# Tuning a nanobody against a DNA-binding helix-turn-helix protein

The starting design is a 118-residue nanobody that meets its target, a DNA-binding helix-turn-helix protein, with both its CDR loops and its framework. All structures and binding effects here are computed, not measured.

Target sequence: MNPEEKGNSAAGVILKILRERRNFTYKELSSKLDGVPIDLIIDLESGALPMTNELARKISNLFDVPISLFLK

Starting nanobody: QVQLVESGGGLVQPGGSLRLSCAASGFTFSDYNVNWYRQVPGQGLEWVTSIETDGSTSYADSVKGRFTVSRDNPKSTVSLQMNSLKPEDTGVYYCMARLVKNLPIKHWGQGTQVTVSS

A model of the two together, with the target as the first chain:
């Protein structure tokens, strides 16, 4: 059984672009997001898991971009 | 033959404790990060805690100080000690193992129910 639910692929693509433009590894991004695990970051980027409002806020603050990029 | 099996769920009163276990077979467990997620009825899947191959741990804010994750690589198990349980901790708890060397490879368990209620 796979408990995953449909995530938001647009938000995940934006997160991947932001991470790659800064040349962050998953581990570096995890550290900058207060220990959000790499496994969750991977699944957010691919759209396998939804991005919560809390994570969207942390990411928005880290990259200094509007939170609306991740909400929908 | 790849298998993850959660156990240890049950019914417990608020303030109580449970210890979940995730037993792995059919793969080289020490190469995998292990994550715990929970699904609350009517809500999405929520990340709870993770333990990496090197033993590093991380916790969601909602469980820090109450939950402790540990792993035993020789026995291919991960344990989740849950203390000071609250009704909002109720849900189906899943373990998931992700291969660090090849990140798309992941395996999910079948889940174990935890119910915290008077």
């Amino acid at each position: 059984m796979n408990p995953e639910e449909k995530g938001n692929s647009a938000a995940g693509v934006i997160l991947k672009i932001l991470r790659e433009r800064r040349n962050f590894t998953y581990k570096e991004l995890s550290s900058k997001l207060d220990g959000v695990p790499i496994d969750l970051i991977i699944d957010l980027e691919s759209g396998a898991l939804p991005m919560t409002n809390e994570l969207a806020r942390k990411i928005s603050n880290l990259f200094d971009v509007p939170i609306s990029l991740f909400l929908k | 033959q790849v298998q993850l099996v959660e156990s240890g769920g049950g019914l417990v009163q608020p303030g109580g404790s449970l210890r979940l276990s995730c037993a792995a077979s059919g793969f080289t467990f020490s190469d995998y990060n292990v994550n715990w997620y929970r699904q609350v009825p009517g809500q999405g899947l929520e990340w709870v805690t993770s333990i990496e191959t090197d033993g590093s741990t991380s916790y969601a804010d909602s469980v820090k100080g109450r939950f402790t994750v540990s792993r035993d690589n020789p026995k291919s198990t991960v344990s989740l000690q849950m203390n000071s349980l609250k009704p909002e901790d109720t849900g189906v708890y899943y373990c998931m193992a992700r291969l660090v060397k090849n990140l798309p490879i992941k395996h999910w368990g079948q889940g174990t129910q935890v119910t915290v209620s008077s």

Numbering is sequential along each chain, with no antibody scheme applied. In CDR3, Arg98 forms salt bridges with Asp39 and Asp43 on a target helix, while Lys106 pairs with the target's Glu4 and Asp43. Asn35 in CDR1 hydrogen-bonds to the same Asp39. In the framework, Trp47 rests on the target's Pro37 and Leu40, Tyr37 on its Leu49, and Leu45, Tyr94 and Trp108 on its Pro3.

Each round changes the nanobody and compares the result with the best design so far, the incumbent.

## Round 1: Asn33Tyr and Lys106Arg

Asn33Tyr with Lys106Arg moves predicted binding downward. Beforehand, Asn33 in CDR1 only grazes the target's Ile38 and Asp39, and Lys106 holds its salt bridges. The variant cannot be placed confidently on the target. Arginine keeps the charge while tyrosine adds bulk, but their effects cannot be separated.

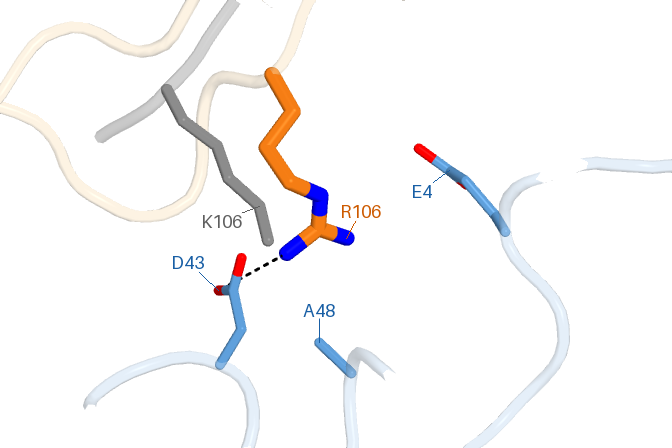
Lys106Arg near the target's Glu4, Asp43 and Ala48, with the old side chain gray, the new one orange and target residues blue. Dashes in these pictures mark polar contacts in a single prediction; only those that persist from model to model count as bonds in the text.

## Round 2: Asn33Asp and Asp54Asn

When Asn33Asp and Asp54Asn are introduced, the modelled complex is weaker, and its arrangement is uncertain. The binder's Asp54, in CDR2, has no lasting contact to lose. An aspartate at 33 could be repelled by the target's Asp39, although the pairing leaves that unproven.

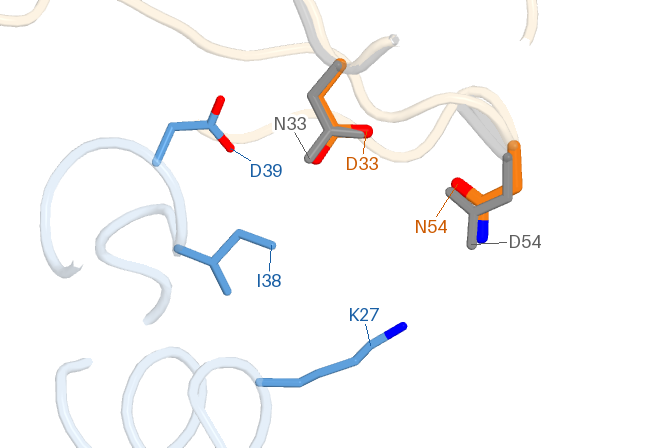
Asn33Asp and Asp54Asn overlaid on the incumbent's pose, with the target's Lys27, Ile38 and Asp39.

## Round 3: Lys106Pro

The Lys106Pro variant's predicted grip is looser than before, and no reliable pose emerges. Proline cannot replace lysine's salt bridges to the target's Glu4 and Asp43, and it also constrains the CDR3 backbone. Either could account for the loss.

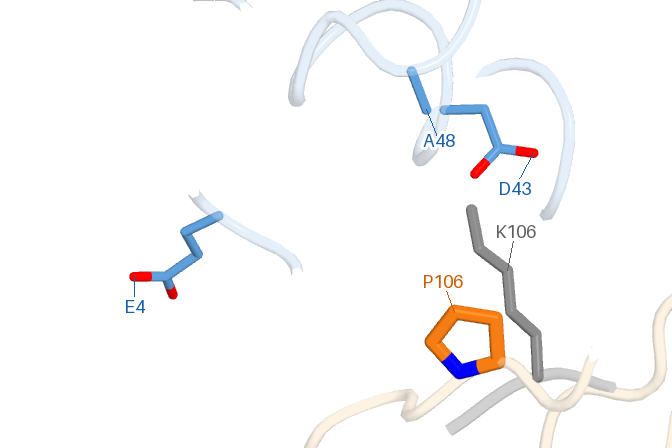
Lys106Pro near the target's Glu4, Asp43 and Ala48.

## Round 4: Asn33Tyr and Asn35Tyr

Asn33Tyr plus Asn35Tyr is predicted to be unfavorable for binding. In the incumbent, Asn35 lies against the target's Asp39 and hydrogen-bonds to it. Aromatic rings may crowd a space suited to small amides, but the variant's placement is too doubtful to show this.

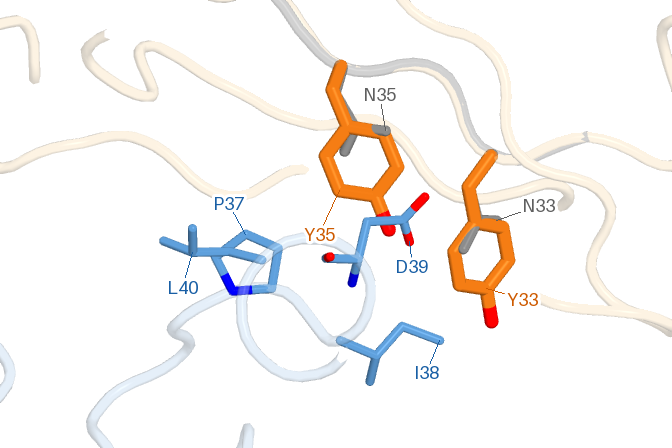
Asn35Tyr and Asn33Tyr overlaid on the incumbent's pose, with the target's Pro37, Ile38, Asp39 and Leu40.

## Round 5: Asn33Gln and Ser50Arg

Asn33Gln and Ser50Arg render the binder less potent in the prediction, with no dependable binding geometry. Ser50, in CDR2, sits against the target's Pro37, where a long, charged arginine plausibly fits poorly. The longer amide at 33 may also contribute.

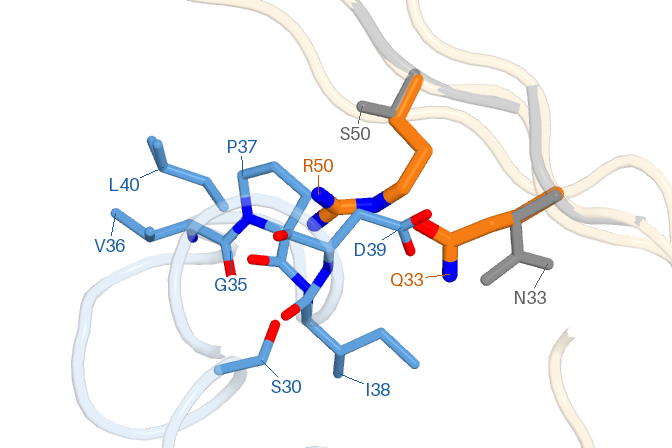
Ser50Arg and Asn33Gln overlaid on the incumbent's pose, with target residues including Pro37, Ile38 and Asp39.

## Round 6: Phe29Leu and Lys101Arg

Phe29Leu with Lys101Arg moves predicted binding in no clear direction. Neither position, in CDR1 and CDR3 respectively, holds a steady target contact before or after. The binder's Trp108 loses its hydrogen bond to the target's Asn2 at no evident cost. The incumbent stays.

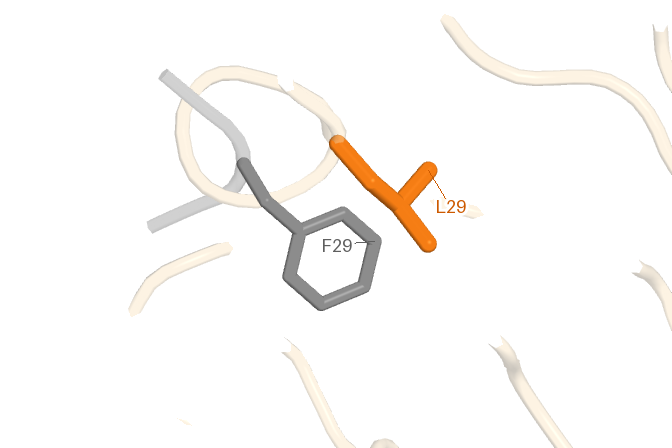
Phe29Leu, with no target residue close enough to draw.

## Round 7: Arg98Ile

When Arg98Ile is introduced, the computed complex is weaker and lacks a convincing pose. Arg98 lies along the target's Asp39 and Ile42 and pairs with Asp39 and Asp43. Isoleucine offers these carboxylates neither charge nor a hydrogen bond, which probably explains the decline.

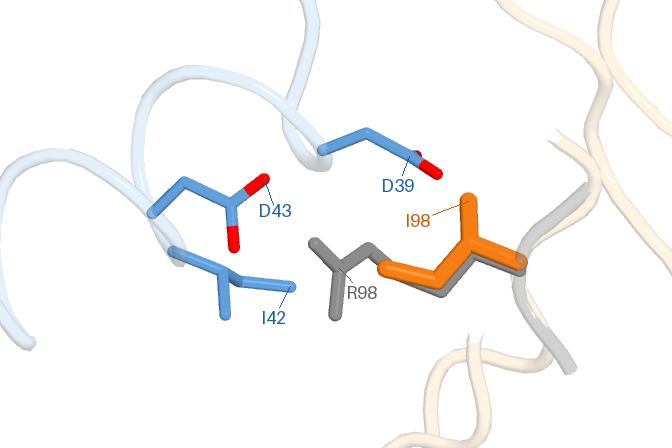
Arg98Ile overlaid on the incumbent's pose, with the target's Asp39, Ile42 and Asp43.

## Round 8: Phe29Leu and Pro104Asp

The Phe29Leu, Pro104Asp variant's modelled grip is about as tight as before. Neither position 29 nor CDR3 position 104 engages the target consistently in either design, which may be why the added negative charge is tolerated. The starting design remains the incumbent.

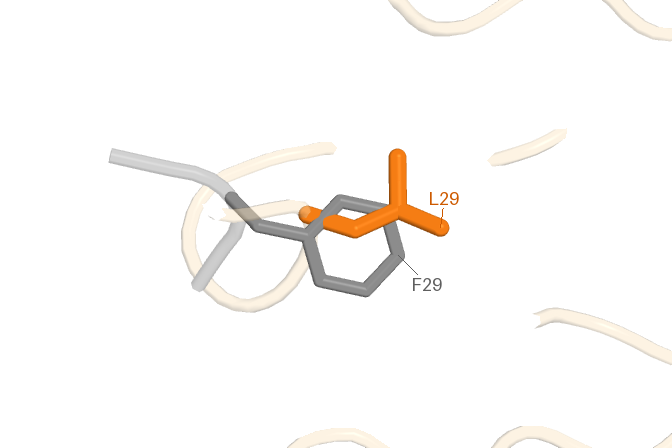
Phe29Leu, with no target residue within drawing range.

## Round 9: Asn33Arg, Ser50Arg, Ser58Ala and Arg98Phe

Together, Asn33Arg, Ser50Arg, Ser58Ala and Arg98Phe are unfavorable for predicted binding, and the pose is unresolved. Phenylalanine cannot make Arg98's salt bridges, and arginine again replaces the serine beside the target's Pro37. Asn33 and Ser58 have only glancing contacts to give up. No single change can be blamed.

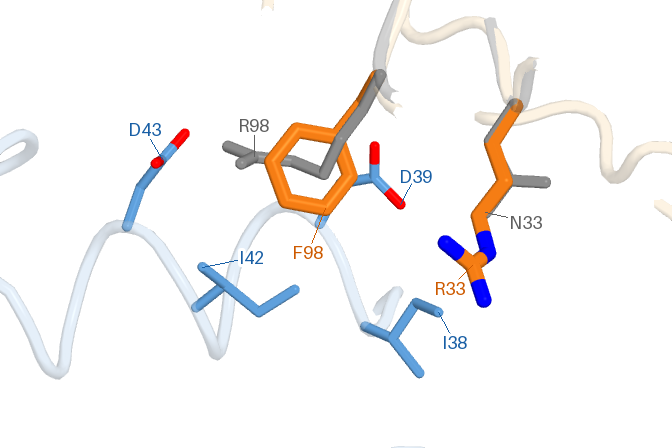
Arg98Phe and Asn33Arg overlaid on the incumbent's pose, with the target's Ile38, Asp39, Ile42 and Asp43.

## Round 10: Arg98Tyr and Lys106Arg

Arg98Tyr and Lys106Arg render the binder more potent in the model, and both are carried forward. Tyr98 gives up arginine's salt bridges but packs against the target's Asp39 and Asp43, hydrogen-bonding to the backbone of the former and to the latter. Arg106 keeps the bridge to Asp43, though not to Glu4.

Elsewhere, the binder's Trp47 reaches the target's Val36 and its Asp61 pairs with the target's Lys58, while Asn35 and Leu103 lose packing. Tyrosine's hydroxyl may supply what isoleucine and phenylalanine lack, but the credit belongs to the pair.

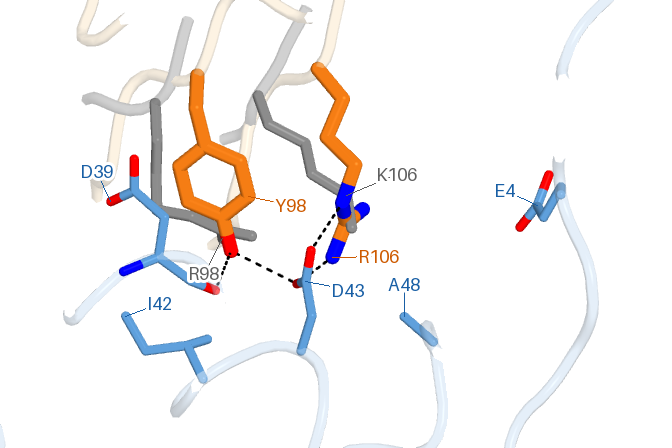
Arg98Tyr and Lys106Arg with the target's Glu4, Asp39, Ile42 and Asp43.

## Round 11: Asn33His and Ser58Thr

Asn33His with Ser58Thr sends predicted binding sharply downward, leaving no trustworthy pose. In this incumbent, Asn33 packs against and hydrogen-bonds to the target's Asp39, while Ser58 in CDR2 brushes its Gly35 and Pro37. Both replacements are bulkier, and either might upset the fit.

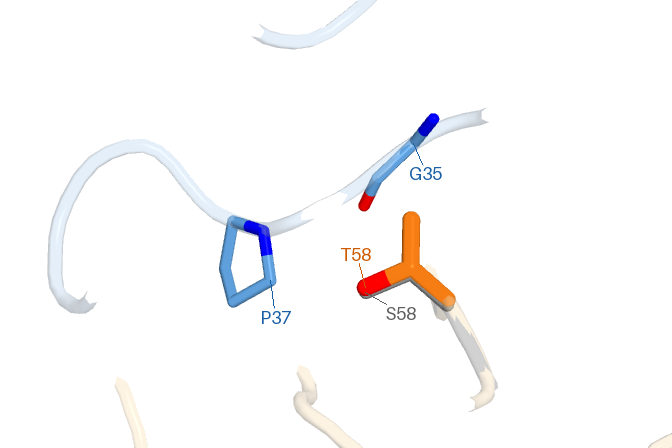
Ser58Thr overlaid on the incumbent's pose, with the target's Gly35 and Pro37.

## Round 12: Ser50Ile and Ser58Gly

When Ser50Ile and Ser58Gly are introduced, the predicted complex is tighter, and this variant becomes the incumbent. Ile50 meets the target's Pro37 as serine does, Gly58 drops serine's faint contacts, and the binder's Trp47 comes off the target's Val36. These contacts do not explain the gain.

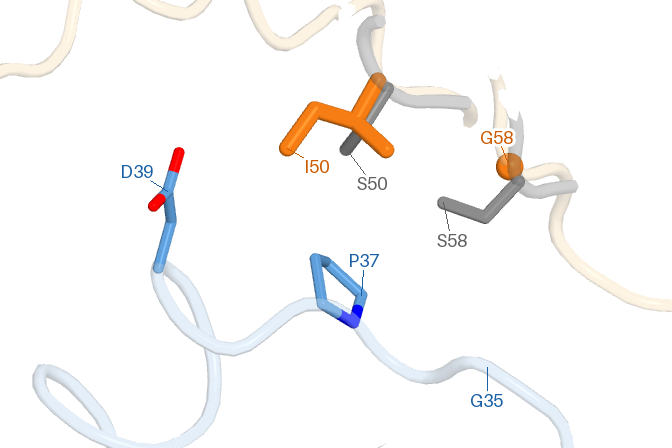
Ser50Ile and Ser58Gly with the target's Gly35, Pro37 and Asp39.

## Round 13: Val100Met

The Val100Met variant's computed grip is far looser than before. Val100, in CDR3, only skims the target's Ile42, and methionine makes no steady contact. So small a contact hardly explains so large a loss. The branched valine may instead help shape the loop.

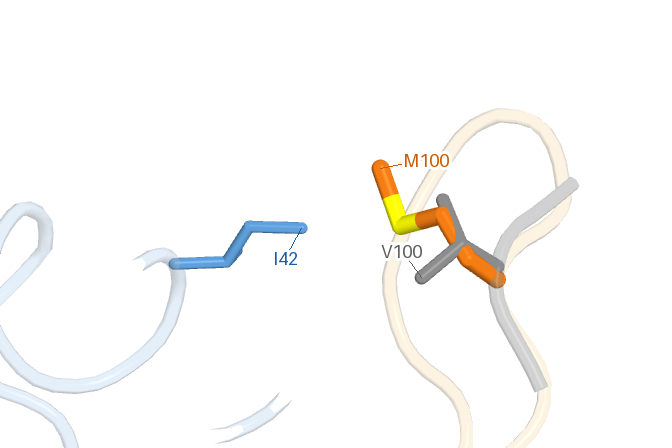
Val100Met beside the target's Ile42.

## Round 14: Phe29Leu, Tyr32Asn, Glu52Gln and Pro104Arg

The set of Phe29Leu, Tyr32Asn, Glu52Gln and Pro104Arg is predicted to be favorable for binding, and all are kept. Positions 29, 32 and 52 have no steady target contact before or after. Where Pro104 merely brushes the target's Ile42, Arg104 packs against it, forms salt bridges with Asp39 and Asp43, and hydrogen-bonds to the Asp39 backbone.

The binder's Leu45, Glu46 and Trp47 gain packing on the target's Pro50, Thr52 and Val36, respectively. Meanwhile Asn33 and Asn35 lose their hydrogen bonds to Asp39, and Tyr98 its packing on Asp43. Returning a positive charge to this acidic helix is the likeliest benefit, though it is not isolated.

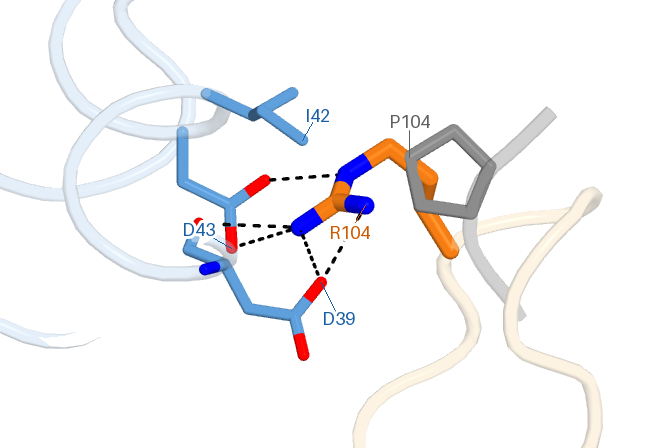
Pro104Arg with the target's Asp39, Ile42 and Asp43.

## Round 15: Gly58Asp and Arg104Gly

Gly58Asp and Arg104Gly render the binder much less potent by prediction, and its placement becomes uncertain. Glycine removes the side chain that pairs with the target's Asp39 and Asp43, while aspartate adds bulk and charge beside its Gly35. This is consistent with an important Arg104, but Asp58 may share the blame.

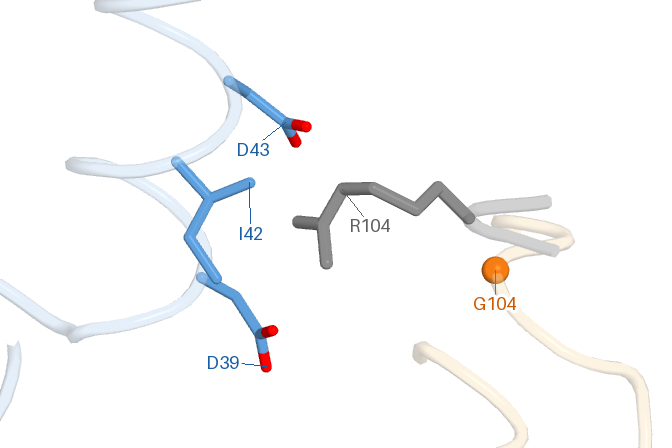
Arg104Gly overlaid on the incumbent's pose, with the target's Asp39, Ile42 and Asp43.

## Round 16: Ile50Ser

Ile50Ser moves predicted binding upward, and the restored serine joins the incumbent. Both residues pack against the target's Pro37, so the contacts offer no explanation. The result suggests that round 12 owes its gain to Gly58, although the surrounding sequence has since changed.

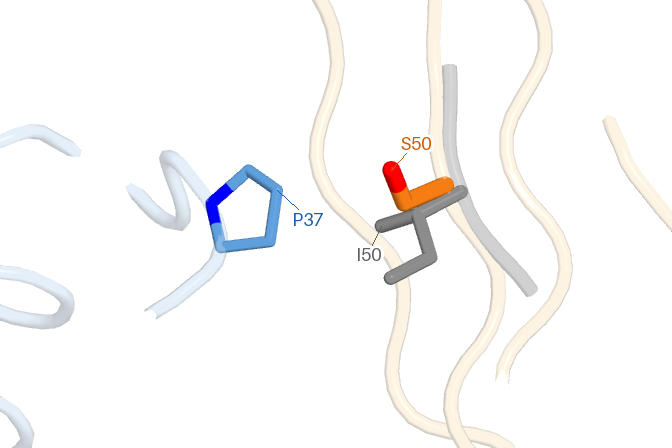
Ile50Ser beside the target's Pro37.

## Round 17: Arg106Asn

When Arg106Asn is introduced, the modelled complex is far weaker. In the incumbent, Arg106 packs against the target's Glu5 and Leu49 and forms salt bridges with Glu5 and Asp43. The short, neutral asparagine makes only marginal contact.

The binder's Tyr37, Gln39 and Leu45 also lose contacts, which gains at its Asn33, Trp47 and Gln52 do not offset. As with proline in round 3, the likely lesson is that position 106 needs reach and positive charge.

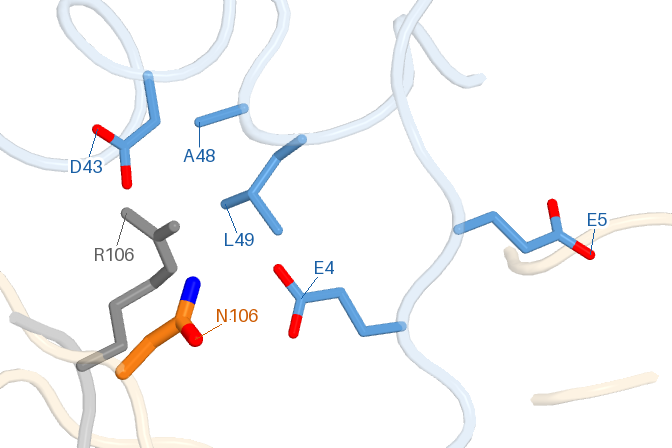
Arg106Asn with the target's Glu4, Glu5, Asp43 and Leu49.

## Round 18: Ser50Val

The Ser50Val variant's predicted grip is looser than before. Valine still lies against the target's Pro37, so the contacts do not reveal why. In this background serine beats both valine and isoleucine, perhaps because branched hydrophobic side chains fit the space less well.

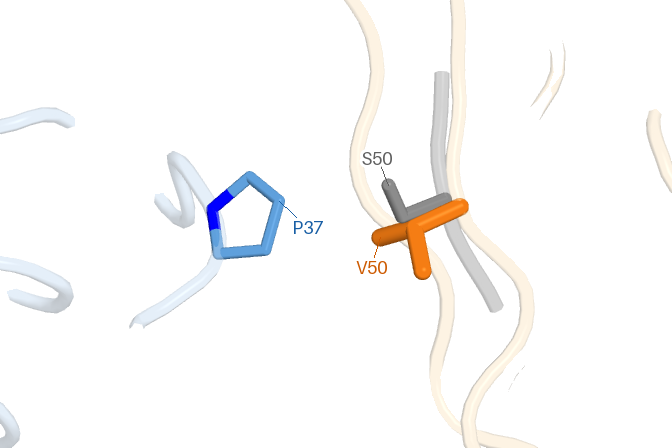
Ser50Val beside the target's Pro37.

## What this target wants from a binder

The best design is the incumbent from round 16, predicted to bind far better than the start, with a confidently modelled interface. It carries Phe29Leu, Tyr32Asn, Glu52Gln, Ser58Gly, Arg98Tyr, Pro104Arg and Lys106Arg.

Final nanobody: QVQLVESGGGLVQPGGSLRLSCAASGFTLSDNNVNWYRQVPGQGLEWVTSIQTDGSTGYADSVKGRFTVSRDNPKSTVSLQMNSLKPEDTGVYYCMAYLVKNLRIRHWGQGTQVTVSS

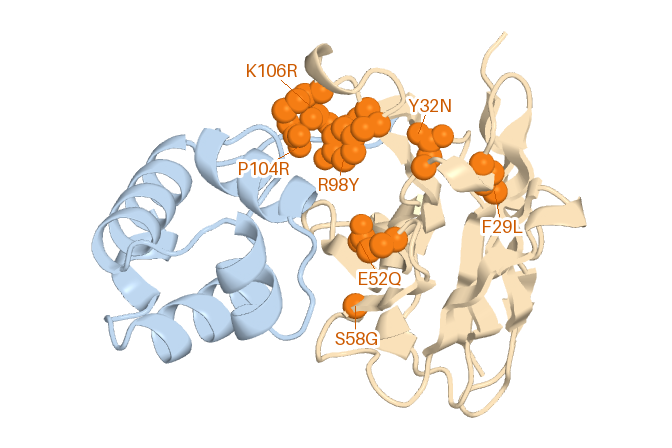
The final complex, with the target pale blue, the binder pale orange and side chains that differ from the start as orange spheres.

The predictions favor a CDR3 that surrounds the target's Asp39 and Asp43 with charge and hydrogen bonds. That means a side chain able to donate hydrogen bonds at 98, here tyrosine, and long, positive side chains at 104 and 106, with the latter also reaching the target's Glu5.

The framework supplies broad packing, left unchanged throughout: Trp47 on the target's Val36, Pro37 and Leu40, Tyr37 on its Leu49, and Leu45, Tyr94 and Trp108 around its Pro3. The binder's Asp61 adds a salt bridge to the target's Lys58. In CDR2, the models prefer small residues beside the target's Gly35 and Pro37, with serine at 50 and probably glycine at 58.

The predictions disfavor a purely hydrophobic residue at 98, loss of the positive charge at 106, methionine at 100 and, in the final background, branched side chains at 50. Asn33 is also safest left alone, since every variant replacing it fares worse in the models, though always alongside other changes.